# Designing a minibinder for a transposase IS30-like HTH domain-containing protein

The target, from Methylobacteriaceae: MARPVPEDDEIMRLVRAGLTYVEIGLRLQISHKTVGRIARSHGYDASKRIRLQAQKRKALRAKQRAKAAFDKAKAEAERKRRLGERDPLRRIPAVPAWAAKAGLTQDYRDFARQFDEDHAARECRKLTAQRRQLEALDARLGRAA

The starting binder: MARRKMTRKEADRMFRIVDEGFKLVAKVRKGEFARVRRVLKSKLRELRRFPSRGYTSYGIRQIKRLIRLVS

Backbone model:
Amino acid sequence: MARPVPEDDEIMRLVRAGLTYVEIGLRLQISHKTVGRIARSHGYDASKRIRLQAQKRKALRAKQRAKAAFDKAKAEAERKRRLGERDPLRRIPAVPAWAAKAGLTQDYRDFARQFDEDHAARECRKLTAQRRQLEALDARLGRAA
Amino acid sequence: MARRKMTRKEADRMFRIVDEGFKLVAKVRKGEFARVRRVLKSKLRELRRFPSRGYTSYGIRQIKRLIRLVS
């Protein structure tokens, strides 16, 4: 039983419709190399369209990977949060005396809870400089008001 | 309403917003109060969109204080 051989016109209609050589080959049950040979014999250069479609597929896969990574990170953060909520021995970070004296007790705790105590110490030292800056601005602008 | 933890990039951005507010007010002149106030209110709205209320409360307080200085 002989299989019908696809006509060049049918192949060329599908090429011009924007299907890739692989898609055409699968549809017509012939090698995609045969599709490419026939398209080239009719003067068709699909390399720009193939390149564009490859870029679109790559971008879609990259977007899907980014979403999967984001969803995985979100689930991991949620699981860690639930575990922290169940631990009755979890304690409030100890606040250094210099931070408490500067009136930064709650800010230090919030910063340390979010990251670590080294981070909290660094940022709280910056806040003492900002306090002086705010006081200087208040004095300068308050007289002008 | 529950909020997620901040990333380091978000924390850095929060501190940059506050620093920009201080620099803006440091250069302000009386004829500029309304313009500077509008910019500071925009920064305040941006700060309120951050995910951690506790961590961001510092920045919100500081921008509110700067707004009062130019009101």

All structures here are predicted, and every verdict on binding is computed from them rather than measured.

## 1. F22W, V25T and L66A

What happens when three hydrophobic binder residues change together? On helix 1, F22 packs against the target's Q130, Q133, L134 and L137, and V25 makes a backbone hydrogen bond to its R140. L66, on helix 3, grazes L134 and L137.

Predicted binding is sharply reduced, and the starting design remains the incumbent. No reliable complex emerges. Added bulk at 22 or lost hydrophobic surface at 25 and 66 could be responsible.

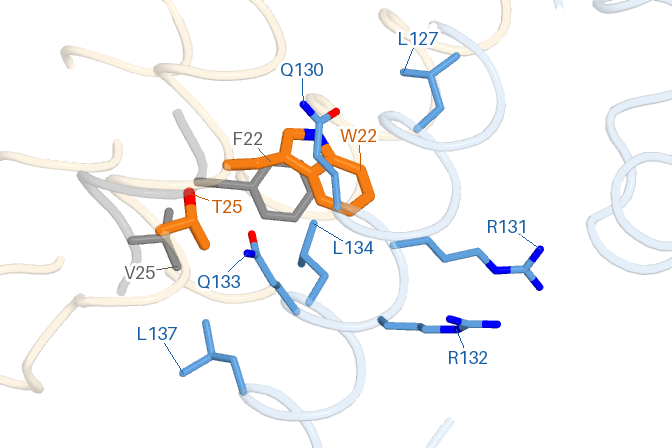
F22W and V25T near the target's Q130, Q133, L134 and L137, with old side chains gray, new ones orange and target residues blue. Throughout, dashed lines are the polar contacts of just the one model drawn; the text counts only contacts that most of the models share.

## 2. V25K and Y58W

Is there room for a lysine and a larger ring? V25 bonds through its backbone to the target's R140, while Y58 on helix 3 rests on L127 and hydrogen-bonds to Q130.

This candidate ranks far worse, and its placement is uncertain. Lysine might be repelled by R140, and tryptophan lacks tyrosine's hydroxyl, but neither explanation is tested alone.

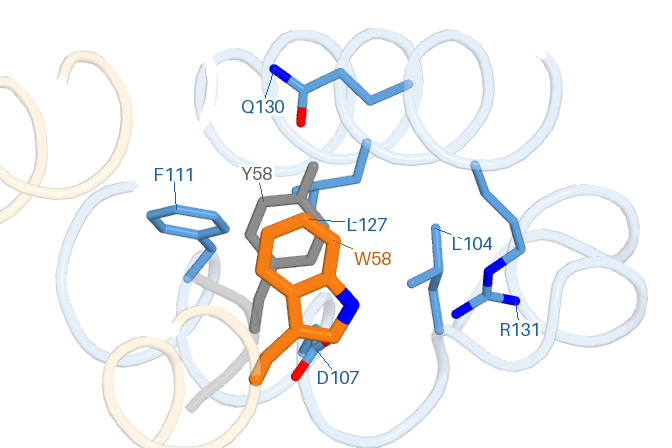
Y58W with the target's F111, L127 and Q130.

## 3. T7Q and A26Q

Can two small residues become glutamines? T7, in the opening loop, brushes the target's F115. A26, on helix 1, hydrogen-bonds to R140 through its backbone.

The pair underperforms badly in silico, with no dependable pose to inspect. A backbone bond needs no particular side chain, though a longer one at 26 might crowd the approach.

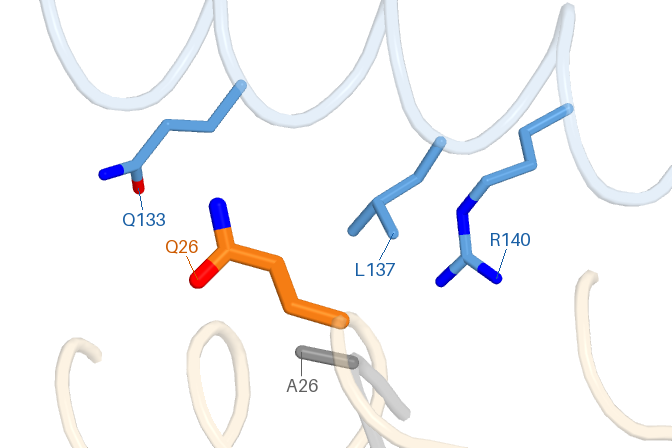
A26Q beside the target's Q133, L137 and R140.

## 4. R8W, Y55F and Y58I

How do greasier side chains fare? R8 on helix 1 packs on the target's F115 and forms a salt bridge with D116, despite nearby R122. Y55 on helix 3 touches F111, Q114 and F115 and hydrogen-bonds to H119. Y58 contacts L127 and Q130.

Predicted binding is reduced. W8 spreads over the target's F115, H119, R122 and E123, bonding to H119. F55 packs across D110, F111, Q114 and F115, and I58 touches D107 and L127. The salt bridge and both tyrosine hydrogen bonds are gone, and the new contacts apparently cannot compensate.

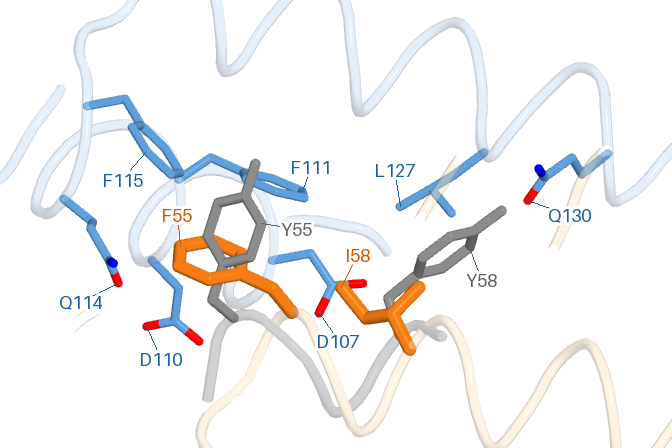
Y55F and Y58I among the target's D107, F111, F115 and L127.

## 5. F22W, S57N and R65L

Does tryptophan at 22 suit different company? F22 lies on the target's Q130, Q133, L134 and L137. On helix 3, S57 skims D107 and D110, and R65 packs on L134.

The candidate ranks much worse and cannot be docked with confidence. F22W now features in two large losses, suggesting a tight fit around phenylalanine, although it never appears alone.

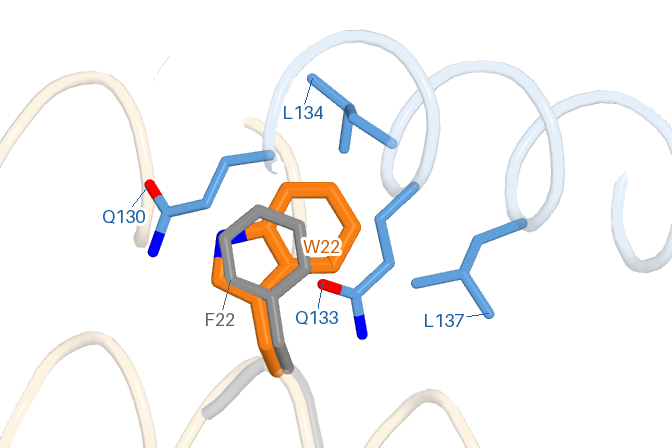
F22W, overlaid on the earlier design's pose, with the target's Q130, Q133, L134 and L137.

## 6. R8I and R61N

What do two binder arginines contribute? R8 packs on the target's F115 and pairs with D116, while R61 on helix 3 pairs with D107.

Predicted binding is reduced, and the pose becomes uncertain. Neither replacement can form a salt bridge, so lost charge pairing is a plausible cause.

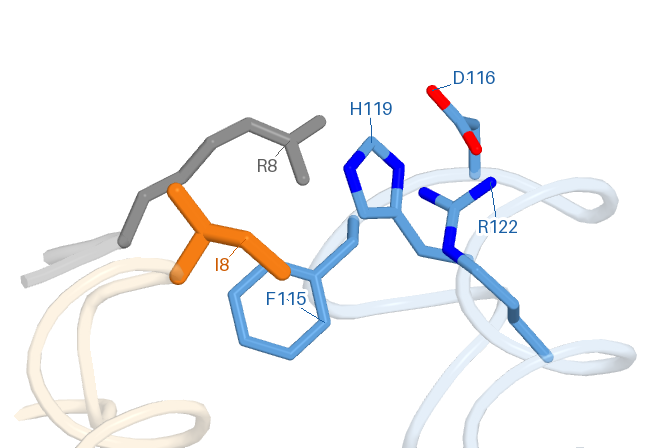
R8I near the target's F115, D116, H119 and R122.

## 7. Y55W, R61Q and R65V

Can helix 3 take a larger aromatic and shed two charges? Y55 sits among the target's F111, Q114, F115 and H119. R61 forms a salt bridge with D107, and R65 leans on L134.

This combination falls far behind in silico, yielding no trustworthy complex. It disturbs three contact points along one helix, so the blame cannot be assigned to any one.

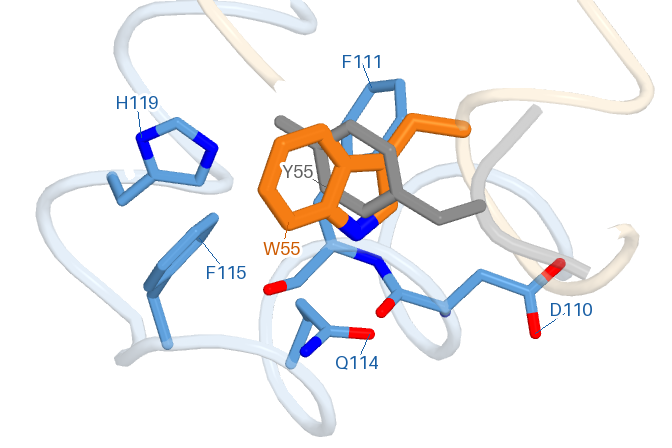
Y55W, overlaid on the earlier design's pose, with the target's F111, Q114, F115 and H119.

## 8. G54L and Q62N

What about two lightly engaged spots on helix 3? G54 hardly reaches the target's D110, and Q62 only grazes Q130 and L134.

Predicted binding is improved, making this the new incumbent. L54 packs on the target's D110 and F111, and the shorter N62 hydrogen-bonds to Q130. The binder's D12 and F15 also engage the target's K126, though K5, M6 and A11 lose contacts. Either change could help, and replacing glycine may also steady the helix.

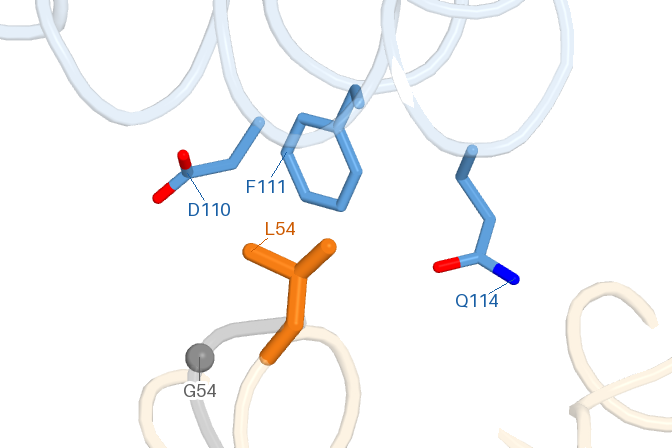
G54L beside the target's D110, F111 and Q114.

## 9. V39A and L69I

Does the shape of a hydrophobic side chain matter? L69, near the end of helix 3, packs on the target's L137, D138 and R143. V39, on helix 2, has no steady partner on the target.

The candidate ranks worse. I69 keeps L137 and D138 and trades R143 for L141, while A39 stays out of contact. The binder's V25 loses its backbone bond, but M6 and L66 gain contacts. These exchanges offer no clear explanation.

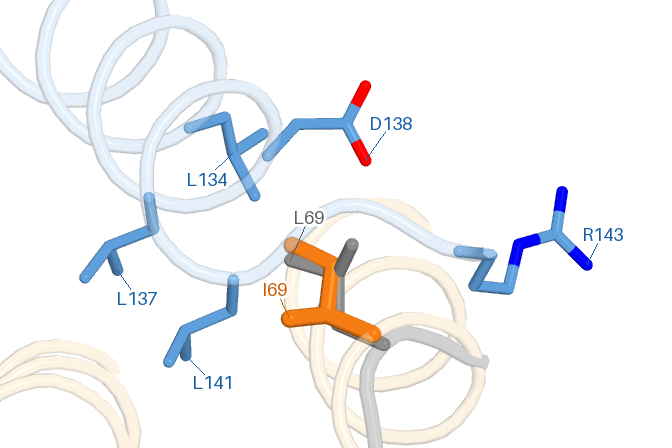
L69I with the target's L137, D138, L141 and R143.

## 10. K23E, F33R and L69I

How does I69 fare alongside two charge changes? K23 on helix 1 makes no lasting target contact, and F33 on helix 2 brushes the target's R143. L69 touches L137, D138 and R143.

The trio underperforms in silico. E23 remains unengaged, R33 bonds to the backbone of the target's L141, and I69 again reaches L141. The binder's D12 loses its salt bridge and Y55 its packing on H119, so the cost may lie away from position 69.

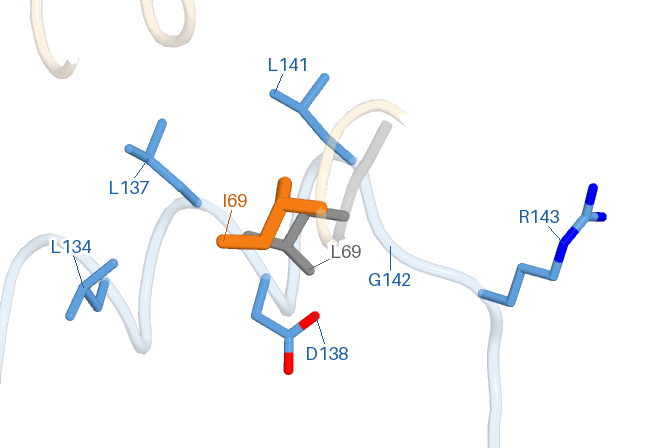
L69I near the target's L137, D138, L141 and R143.

## 11. A26G, V28I and L54I

Do three conservative swaps register? A26 makes a backbone bond to the target's R140, V28 in the following loop grazes L141, and L54 packs on D110 and F111.

Predicted binding is reduced. G26 keeps its bond and I28 adds little. I54 touches only the target's D110, while the binder's Y58 shifts from L127 to F111. Glycine and isoleucine both favor helices less than the residues they replace, which may contribute.

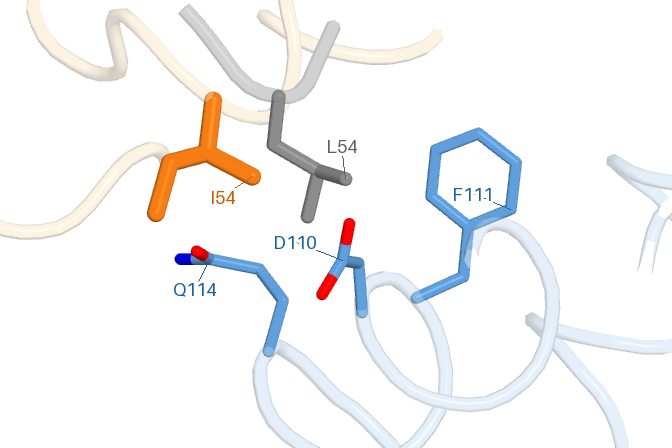
L54I beside the target's D110, F111 and Q114.

## 12. L24I and L54K

What does a positive charge do at 54? L54 rests on the target's D110 and F111, while L24 on helix 1 makes no steady contact across the interface.

This candidate ranks worse. K54 forms a salt bridge with the target's D110, but gives up F111 and sits near the like-charged R113. I24 stays off the interface, yet could disturb the binder's own packing, so lysine is not necessarily the cause.

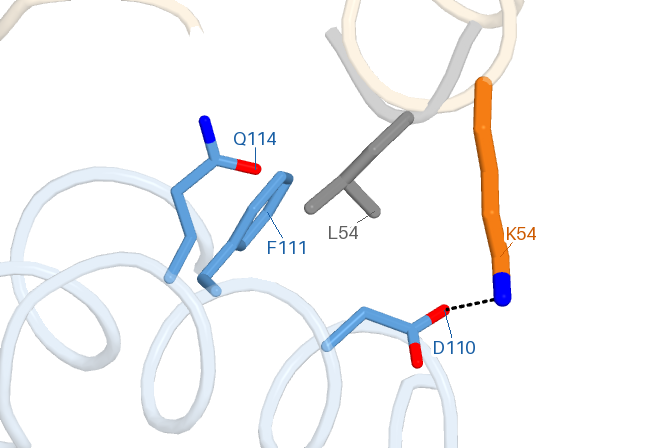
L54K with the target's D110, F111 and Q114.

## 13. R13E, F15W and L69I

Can helix 1 accept a charge reversal and a bigger ring? R13 has no steady target contact, F15 packs on the target's K126 and Q130, and L69 lies against L137, D138 and R143.

The candidate outperforms in silico and becomes the incumbent. W15 keeps both contacts and adds packing and a hydrogen bond with the target's E123. E13 stays unengaged, and I69 reaches L141. The binder's R8, Y55 and Y58 gain contacts, while D12's salt bridge and V25's backbone bond disappear.

Since I69 also accompanied two losses, W15 is the likelier contributor: its ring offers more surface and an NH donor. That remains an inference.

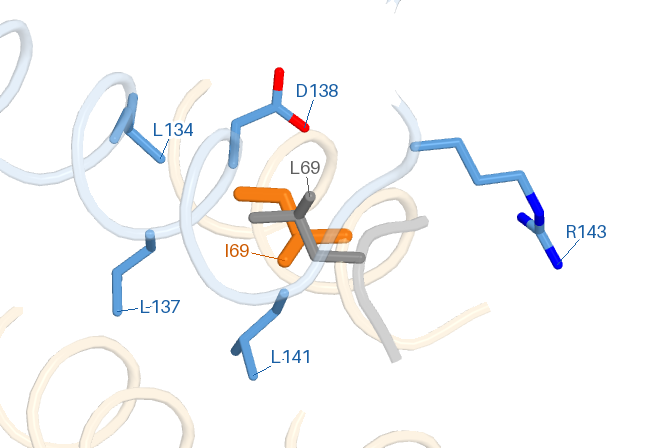
L69I among the target's L137, D138, L141 and R143.

## 14. E46T, S52D and L54K

What if lysine at 54 comes with a nearby aspartate? In this incumbent, L54 only skims the target's D110, and S52 in the preceding loop brushes Q114. E46 on helix 2 has no steady target partner.

Predicted binding is improved, and all three changes carry forward. D52 hydrogen-bonds to the target's Q114, K54 pairs with D110, and T46 remains out of contact. K54 underperformed with different partners, so context seems to matter. Here leucine had little packing left to lose, and D52 supplies a second polar link.

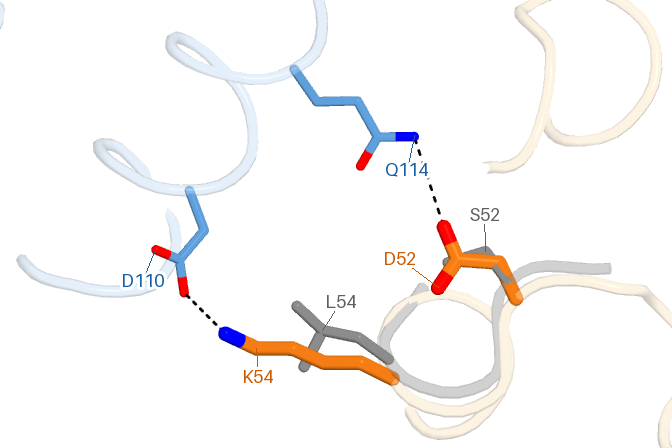
L54K and S52D with the target's D110 and Q114.

## 15. V25L and D52T

Can leucine and threonine take over two contacts? V25 now packs on the target's L137, and D52 hydrogen-bonds to Q114.

The pair ranks far worse. L25 keeps L137 and restores the backbone bond to R140, but T52 loses its hold on the target. The binder's Y55 also loses a hydrogen bond to E123, and N62 its packing on Q130. Removing aspartate may loosen helix 3, though leucine could share the blame.

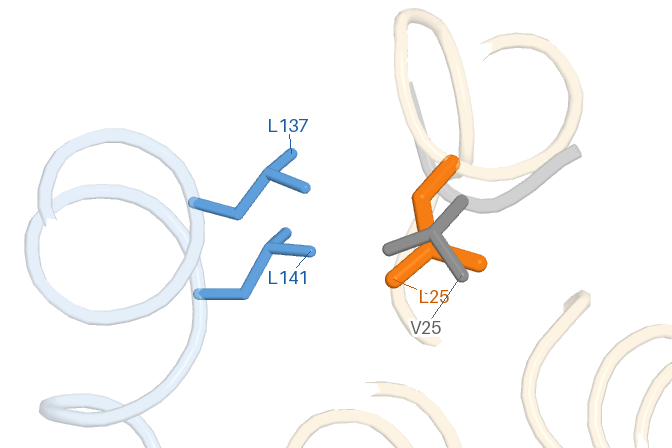
V25L next to the target's L137 and L141.

## 16. K5A and V25N

Does a polar residue suit position 25? V25 sits against the target's L137, while K5 in the opening loop makes only glancing contact with Q114.

Predicted binding is reduced. A5 is just as peripheral. N25 touches the target's L137 and bonds through its backbone to R140, and the binder's V28 and F33 gain contacts. However, N62 loses packing and D12 nears the like-charged E123. An amide may be a poorer neighbor for leucine than valine is.

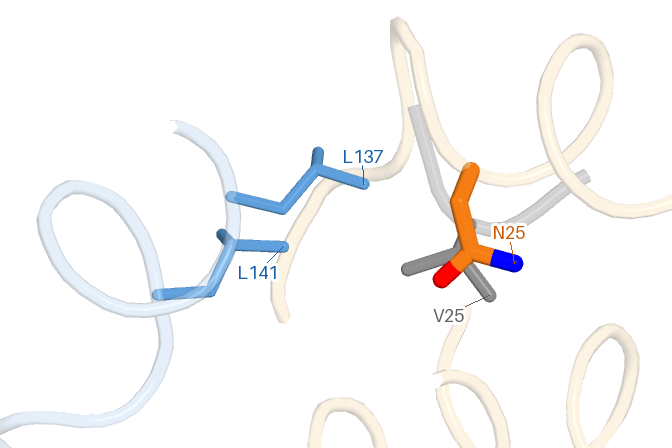
V25N next to the target's L137 and L141.

## 17. K27A, V39A and K41R

Do changes away from the interface matter? K27 on helix 1, and V39 and K41 on helix 2, all lack steady target contacts.

Predicted binding is essentially unchanged, so the incumbent stays. None of the replacements engages the target, which probably explains the tie.

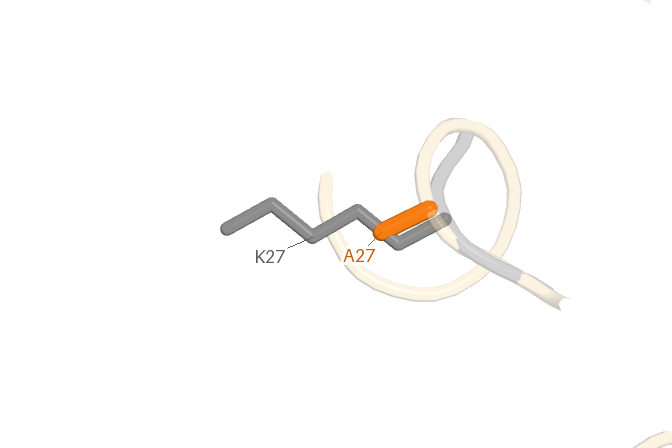
K27A, with no target residue close enough to draw.

## What this target wants

The best design is candidate 14: MARRKMTRKEADEMWRIVDEGFKLVAKVRKGEFARVRRVLKSKLRTLRRFPDRKYTSYGIRNIKRLIRIVS

It carries R13E, F15W, E46T, S52D, G54K, Q62N and L69I, ranks far better than the start, and has a confidently predicted interface.

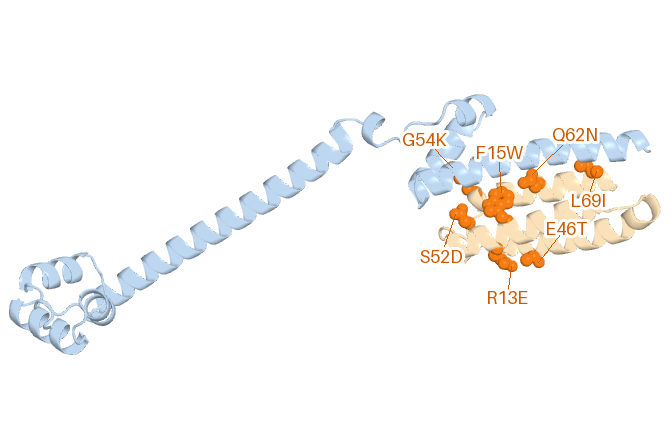
The final complex, with the target pale blue, the binder pale orange and changed side chains as orange spheres.

The predictions favor charged and polar partners at one end of the site: binder R8 for the target's D116, D52 for Q114, and K54 for D110. In the middle they favor aromatics that also hydrogen-bond. Binder W15 meets the target's E123, Y55 meets H119 and E123, and Y58 meets D107, with both tyrosines packing on F111. N62 adds a short amide for the target's Q130.

At the other end, the target's L134, L137 and L141 are covered by the binder's F22, V25, V28, L66 and I69. Binder R65 pairs with the target's D138, and A26's backbone bonds to R140.

The predictions discourage enlarging F22, replacing V25, A26, D52 or either interface tyrosine, and removing R8, R61 or R65. Every change was tested in combination, so these preferences are firmer for groups of residues than for any single position.